# Substitutions in a minibinder against adenosylcobinamide kinase

The surface covered by this binder, on adenosylcobinamide kinase from Eubacteriales, comprised a glycine-rich loop, a stretch of mixed charge, and a patch of leucines and aromatic rings bordered by aspartates. The binder had 69 residues, forming four helices and a tail. All structures and outcomes here were computed rather than measured, and real binding may differ.

Target sequence: MILILGGARSGKSSYAEEKARVLNETLGGDVLYVATSIAFDEDMKDRIKKHQASRPSHWHTLEQYKDFETLSEQPDFIGANVVMMDCVTLMVSNLLLEYQVDFDHVDRGTIDQMEQDITKQVLAFVSACKKANKAFILVSNEVGLGIVPAYRLGSIFRDIAGRINQLLAREAEEVYFLVSGIPMKIK

Starting binder: MSFLMRKLRKLFEEVGIDEEIEEALEREDARRLLVIVARLYRRGKISLEQKAQFFRLLIAKAVSDDPND

Backbone model:
């Protein structure tokens, strides 16, 4: 597993795509691009289509942020030797916001349970890729360097995303941090 | 105005755009917009679902590598 970290406009997504392209040249087969953003209107769906059209025809897109326990059954996953997820941060955000709770009044025990559930979803993706012997790349944001206003939902999100990034960095064989378009290998 | 900021503007239009919101949108001030959203929710001006929609877009803006964002 390769973990690629960076802030907004850091070049993390472009670097991850380059890594996937180089791996694909060596490994052959298809590439599966997993998009974790939610497209809730036609403008957003059209933008995803434009991004997909700009990639080679053997790169396939899966728009999904949960339920990766059945990823091994997806035809585009089966045919791929390289898998790339962009990004873990949006996956965590989307999963957190599925809870129908008032984050201003949520207790510590409920926060801990939400974190455990979200972590299991992230690890389901990692496990599916490992079991299928995929070369796989995870893109994530370094949220701790971004200043998020002091409010309950923001701090809950920051802390969960930060701990998941630590977990993924421990699992990764290689970790890169993008600084102004320049990759720094930190593991 | 960036793509994600145009989406945010549309969402704010549903609740009414005052001078404070307009200025924050023009400056693309995501931090100020998060404070405004928290205030709107606390005052009962937006639902929990609307707060979640705002948060999704603001996080997407904060993490985006797309030059059009």
């Amino acid at each position: 597993m390769i973990l690629i970290l960076g802030g907004a406009r850091s070049g993390k997504s472009s670097y991850a795509e380059e890594k996937a392209r180089v791996l694909n040249e060596t490994l052959g087969g298809d590439v599966l691009y997993v998009a974790t953003s939610i497209a809730f209107d036609e403008d957003m769906k059209d933008r995803i289509k434009k991004h997909q059209a700009s990639r080679p025809s053997h790169w396939h897109t899966l728009e999904q942020y949960k339920d990766f326990e059945t990823l091994s059954e997806q035809p585009d996953f089966i045919g791929a030797n390289v898998v790339m997820m962009d990004c873990v941060t949006l996956m965590v955000s989307n999963l957190l916001l599925e809870y129908q709770v008032d984050f201003d009044h949520v207790d510590r025990g409920t926060i801990d349970q939400m974190e455990q559930d979200i972590t299991k979803q992230v690890l389901a993706f990692v496990s599916a890729c490992k079991k299928a012997n995929k070369a796989f790349i995870l893109v994530s944001n370094e949220v701790g360097l971004g200043i998020v206003p002091a409010y309950r939902l923001g701090s809950i999100f920051r802390d969960i995303a930060g701990r998941i990034n630590q977990l993924l960095a421990r699992e990764a064989e290689e970790v890169y941090f993008l600084v102004s378009g320049i990759p720094m290998k930190i593991k | 105005m960036s793509f994600l900021m145009r989406k945010l503007r549309k969402l704010f239009e549903e609740v009414g755009i005052d001078e404070e919101i307009e200025e924050a949108l023009e400056r693309e001030d995501a931090r100020r917009l998060l404070v405004i959203v928290a205030r709107l929710y606390r005052r009962g001006k937006i639902s929990l679902e609307q707060k979640a929609q705002f948060f999704r877009l603001l996080i997407a803006k904060a993490v985006s590598d797309d030059p059009n964002d």

Each round modified the incumbent, meaning the best design so far.

## Round 1: R31M/V63K

Binder Arg31, in helix 3, grazed target Ile147. Val63, in helix 4, lay against target Leu90 and Asn141, its backbone hydrogen-bonded to Lys12. Judged against the starting design, R31M/V63K conferred diminished predicted binding. The variant could not be placed reliably, leaving no contacts to interpret. Lysine may have been too long and polar for the valine's site, but neither substitution was tested alone.

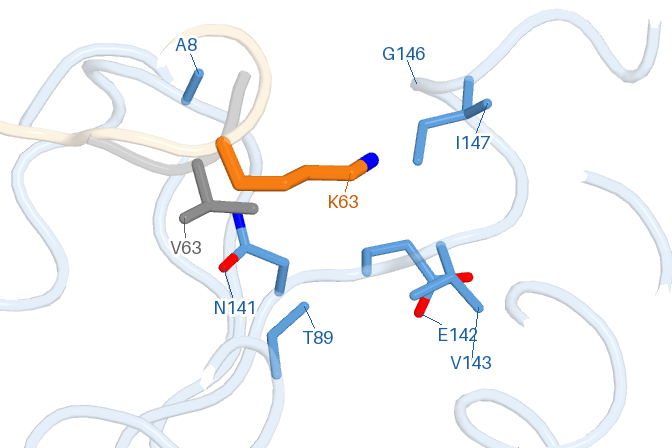
V63K near target Thr89 and Asn141, with the old side chain gray, the new one orange and target residues blue. These views use one predicted model apiece and draw its polar contacts as dashes; the description keeps to bonds found in a majority of the models.

## Round 2: R31V/L34I

Arg31 was replaced again, together with binder Leu34, which rested on target Tyr151. With R31V/L34I, the binder was expected to bind about as tightly. Val31 made no lasting contact, while the similarly hydrophobic Ile34 still met Tyr151, suggesting that the arginine contributed little.

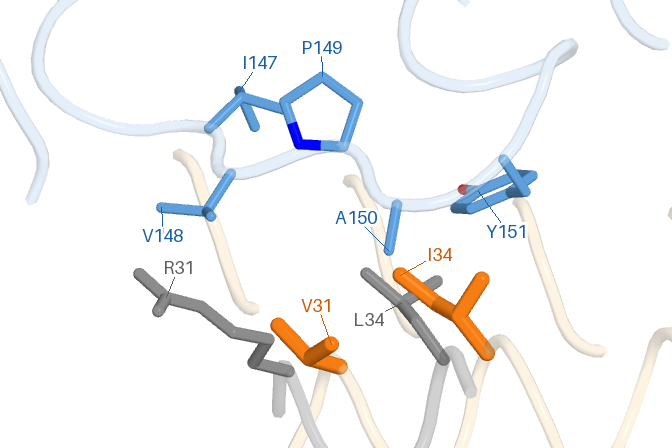
R31V/L34I beside target Ile147 and Tyr151.

## Round 3: R56Q

In helix 4, binder Arg56 leaned on target Ile38. Following R56Q, the target was predicted to be bound about as well as by the incumbent. Gln56 hydrogen-bonded to target Asn94 and the Ile38 backbone, but packing against target Tyr151 and Leu90 lapsed elsewhere, perhaps cancelling the gains.

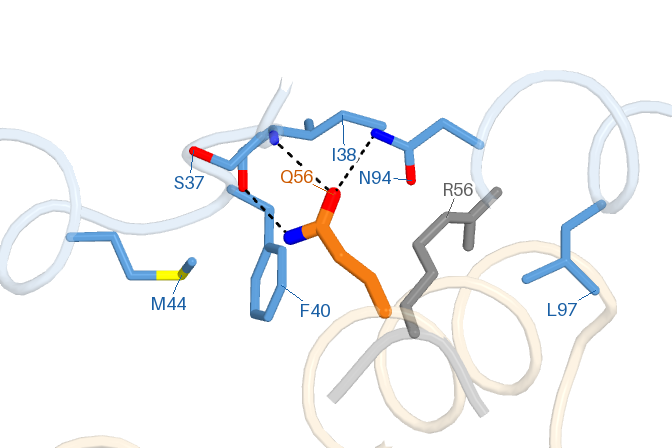
R56Q with target Ile38 and Asn94.

## Round 4: A62I

Binder Ala62, late in helix 4, only brushed target Ala8 and Asn141. For predicted binding, A62I was beneficial, and it was carried forward. Ile62 touched the same residues just as lightly, and binder Phe55 lost contact with target Tyr151, so the contacts did not explain the gain.

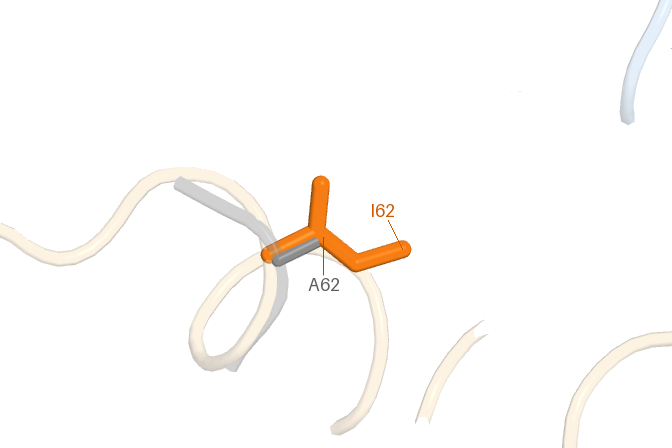
A62I, with no target residue close enough to draw.

## Round 5: A52K

Binder Ala52, also in helix 4, scarcely reached target Leu97. The A52K variant had higher predicted affinity and became the incumbent. Lys52 lay along Leu97 and hydrogen-bonded to the backbone of target Leu97 and Tyr99. Lysine probably suited this site because its hydrocarbon stem could cover the leucine while its amine reached carbonyl oxygens.

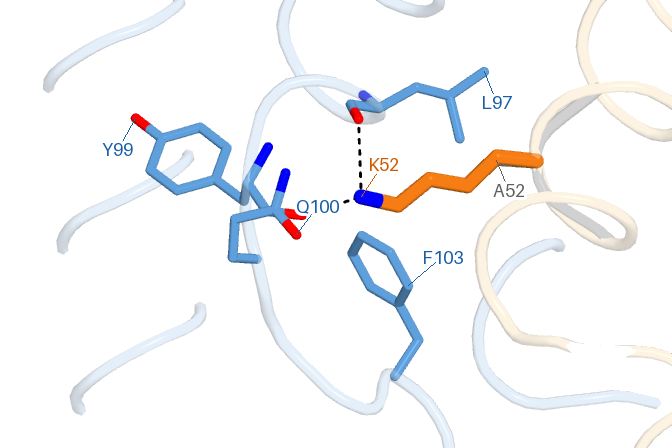
A52K beside target Leu97 and Tyr99.

## Round 6: K7E/D69F

Binder Lys7, in helix 1, formed salt bridges with target Asp41 and Asp43. The tail's Asp69 paired with target Arg47 and made a backbone hydrogen bond to Arg9. Relative to the incumbent, K7E/D69F weakened modelled binding. Glu7 now faced two like charges, while Phe69 traded its predecessor's polar contacts for packing against Arg47. Repulsion was a plausible cause, although the two effects could not be separated.

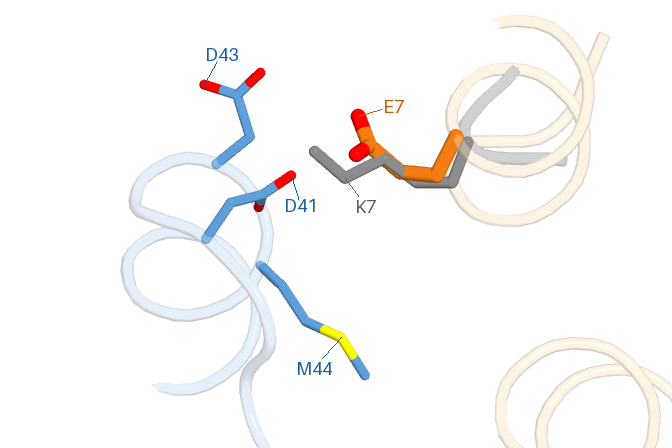
K7E opposite target Asp41 and Asp43.

## Round 7: Q53L

Binder Gln53, in helix 4, had no consistent partner on the target. With Q53L, the expected grip stayed about the same. Leu53 reached target Phe40, but this extra hydrophobic contact apparently added little.

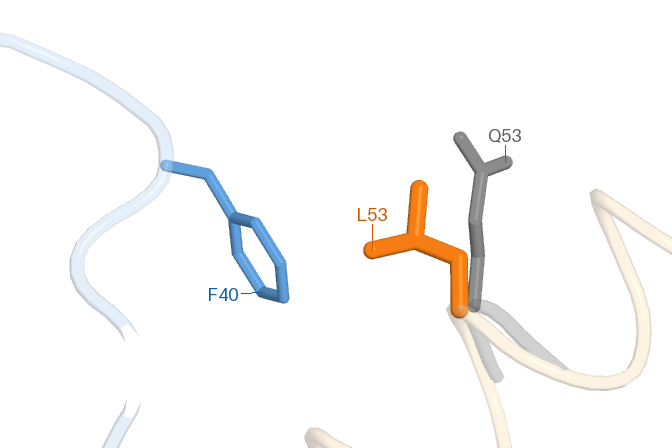
Q53L next to target Phe40.

## Round 8: K51Y/D69F

Binder Lys51, in helix 4, paired with target Asp104 and touched Leu153, while the tail's Asp69 engaged target Arg47 and Arg9. Following K51Y/D69F, the target was predicted to be bound better, and both substitutions were kept.

Tyr51 retained the Leu153 contact and Phe69 lay against Arg47, with both salt bridges gone. Binder Tyr41, Leu48 and Glu49 gained contacts with target Asp104, Phe103 and Gln100, respectively. This edge of the interface may have seated more closely, though the credit belonged to the pair.

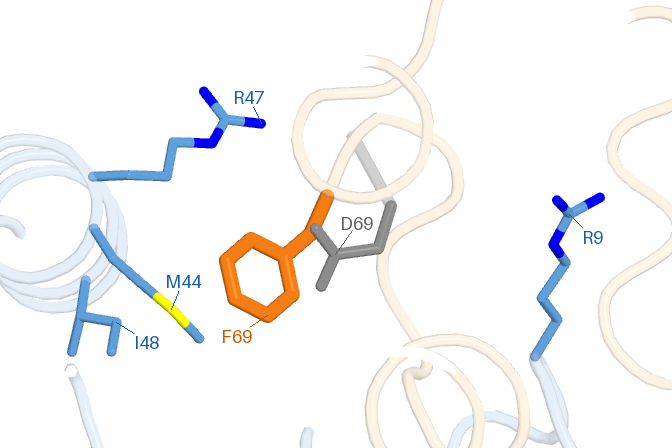
D69F near target Arg9 and Arg47.

## Round 9: Y41I/I59E

Binder Tyr41, in helix 3, hydrogen-bonded to target Asp102 and touched Asp104. Ile59, in helix 4, rested on target Phe157. For computed binding, Y41I/I59E was severely detrimental. Ile41 lost both contacts, and Glu59 sat against the phenylalanine. Stripping water from a carboxylate in a hydrophobic patch was probably costly, and losing the tyrosine may have compounded it.

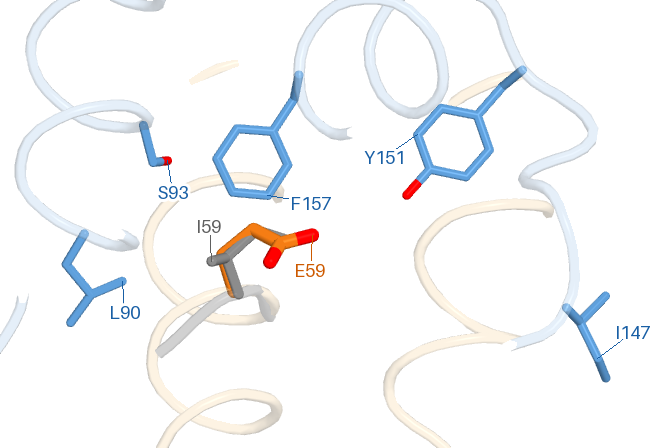
I59E among target Leu90, Tyr151 and Phe157.

## Round 10: E14K

Binder Glu14, in helix 1, made no lasting target contact. The E14K variant had predicted affinity similar to the incumbent's. Lys14 found no partner either, so the reversed charge was presumably too distant to matter.

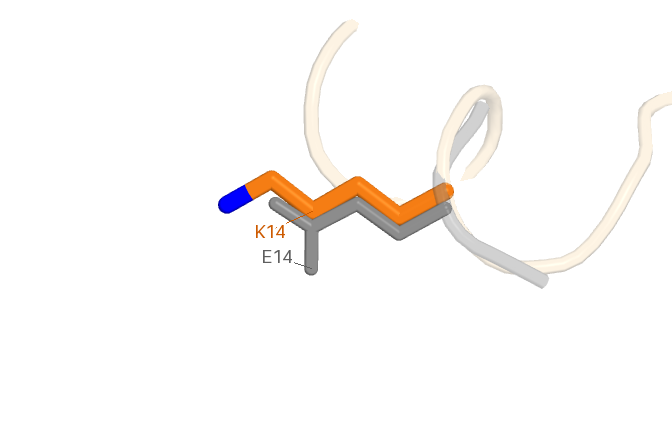
E14K, with no target residue within drawing range.

## Round 11: Y51R

Binder Tyr51 lay against target Leu153. Judged against the incumbent, Y51R reduced predicted binding. Arg51 kept that contact and restored the salt bridge to target Asp104, but the binder lost its hydrogen bonds to target Asp102 and Gln100 and its packing against Phe103. The ring therefore seemed to support neighbouring contacts worth more than a charge pair.

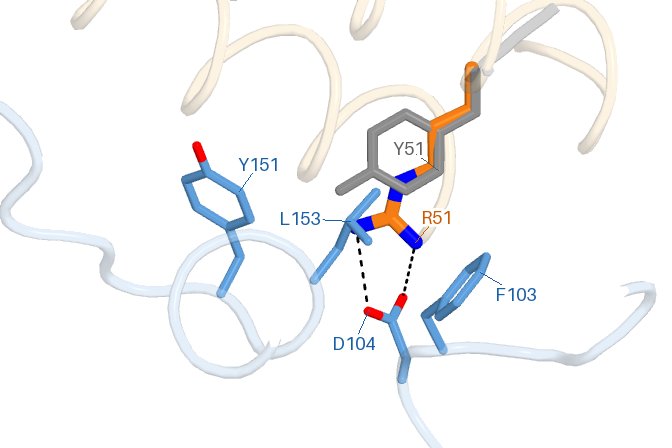
Y51R with target Phe103, Asp104 and Leu153.

## Round 12: E23R

Binder Glu23, in helix 2, had no regular contact with the target. With E23R, the binder was expected to hold about as tightly. Arg23 likewise stayed clear of the interface, which probably explained the tolerance.

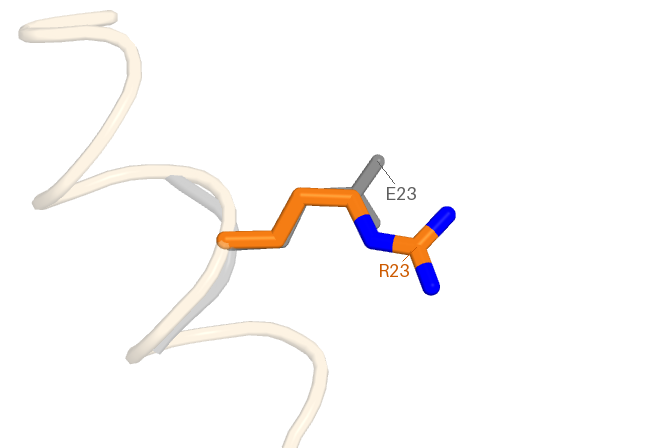
E23R, with no target residue near enough to show.

## Round 13: Q53L/L57I

In helix 4, binder Gln53 lacked a partner, while Leu57 touched target Phe40 and Met44. Following Q53L/L57I, the target was modelled as bound about equally well. Ile57 kept only Phe40, and this time Leu53 made no lasting contact, suggesting some latitude along this side of the helix.

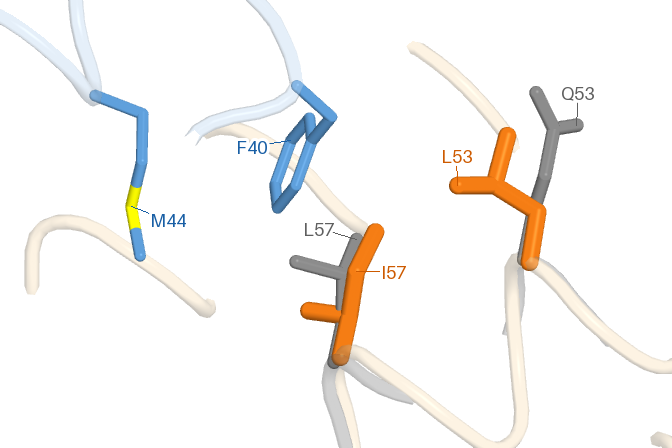
Q53L/L57I beside target Phe40 and Met44.

## Round 14: E49S

Binder Glu49, early in helix 4, hydrogen-bonded to target Gln100. For predicted binding, E49S was neutral. The shorter serine lost the bond, which may have been worth little because water could satisfy the same groups.

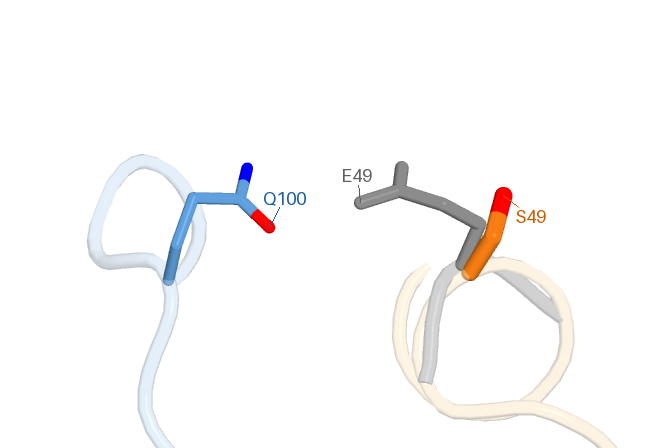
E49S near target Gln100.

## Round 15: L48E/F55I

In helix 4, binder Leu48 met target Phe103, and binder Phe55 nestled among target Leu97, Leu153 and Phe157. The L48E/F55I variant had far lower predicted affinity. Glu48 merely skimmed target Tyr99 and Gln100, Ile55 reached only Leu97, and helix 3 lost contacts with target Tyr151, Asp102 and Asp104. Reduced hydrophobic coverage at either position, or both, was the likely cause.

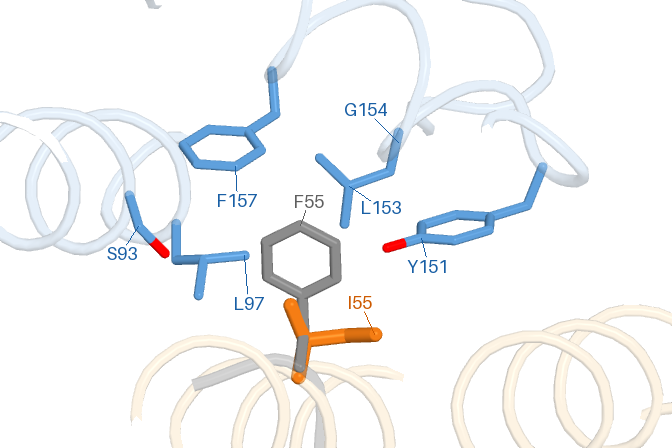
F55I among target Leu97, Leu153 and Phe157.

## Round 16: F3M/F55W

Binder Phe3, in helix 1, covered target Asp43, Met44 and Arg47, while binder Phe55 occupied the hydrophobic patch. Compared with the incumbent, F3M/F55W conferred no clear change in computed binding. Met3 retained only Asp43, whereas Trp55 added contacts with target Tyr151 and Gly154 and a hydrogen bond to Ser93. The effects may have cancelled, or both may have been small.

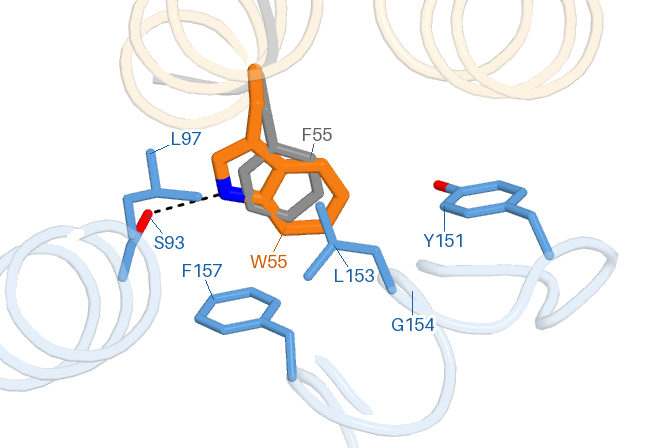
F55W with target Ser93, Tyr151 and Phe157.

## Round 17: F55W/I59V

Binder Phe55 and Ile59, a helical turn apart, shared target Phe157. With F55W/I59V, binding was expected to be about as tight. Trp55 made the same additional contacts as before, and the smaller Val59 still met Phe157. The patch apparently accommodated a larger ring, though neither tryptophan variant showed an advantage.

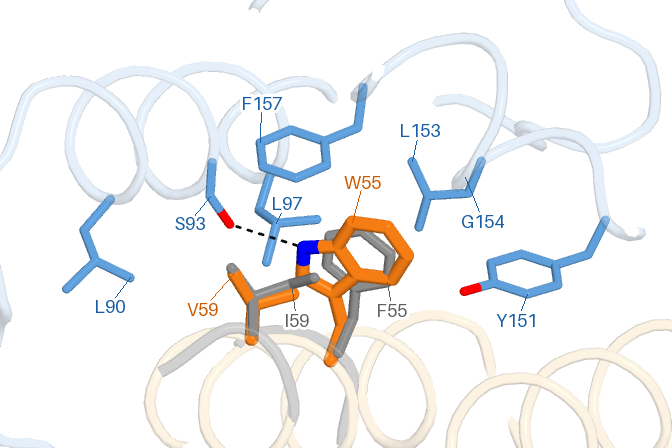
F55W/I59V near target Leu90, Leu97 and Phe157.

## Round 18: D66E

In the binder's tail, Asp66 formed a salt bridge with target Arg47. Following D66E, the target was predicted to be bound about as well as by the incumbent. Glu66 preserved the bridge and added packing and a hydrogen bond to target His51, so either acid seemed to serve.

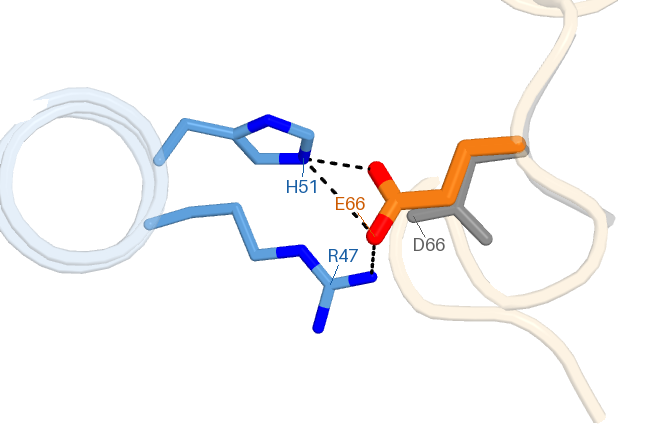
D66E beside target Arg47 and His51.

## What the target wanted from a binder

The best design carried K51Y/A52K/A62I/D69F. It was predicted to bind far better than the starting binder, through a confidently modelled interface.

Final binder: MSFLMRKLRKLFEEVGIDEEIEEALEREDARRLLVIVARLYRRGKISLEQYKQFFRLLIAKIVSDDPNF

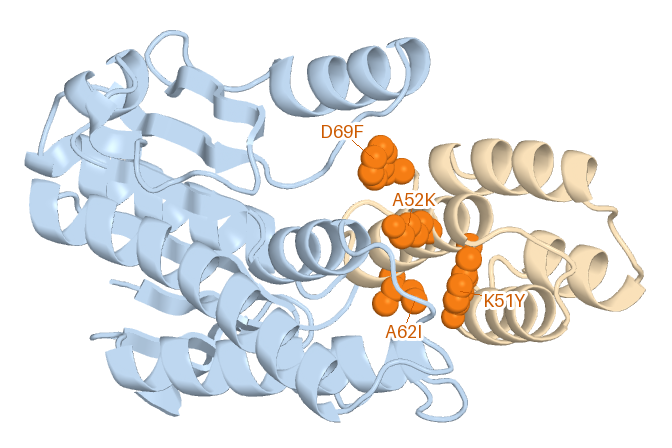
The final complex, with the target pale blue, the binder pale orange and the substituted side chains as orange spheres.

The predictions favored a hydrophobic face on binder helix 4, with Leu48, an aromatic residue at 55 and a branched aliphatic one at 59 covering target Phe103, Leu97, Leu153 and Phe157. They also favored tyrosine over arginine at 51, lysine at 52 to reach the target backbone and, for unclear reasons, isoleucine at 62.

Around this core, binder Lys7 complemented target Asp41 and Asp43, binder Tyr41 bonded to target Asp102, and binder Phe69, never tested alone, lay on target Arg47. Binder Val63, Ser64 and Asp65 held the target's glycine-rich loop, although the last two were never varied.

The predictions argued against acids at binder positions 7, 48 and 59, lysine at 63, and isoleucine replacing the rings at 41 and 55, with the caution that each was tested within a pair. Reversing charges away from the interface brought no predicted benefit, and an extra contact did not reliably bring one either.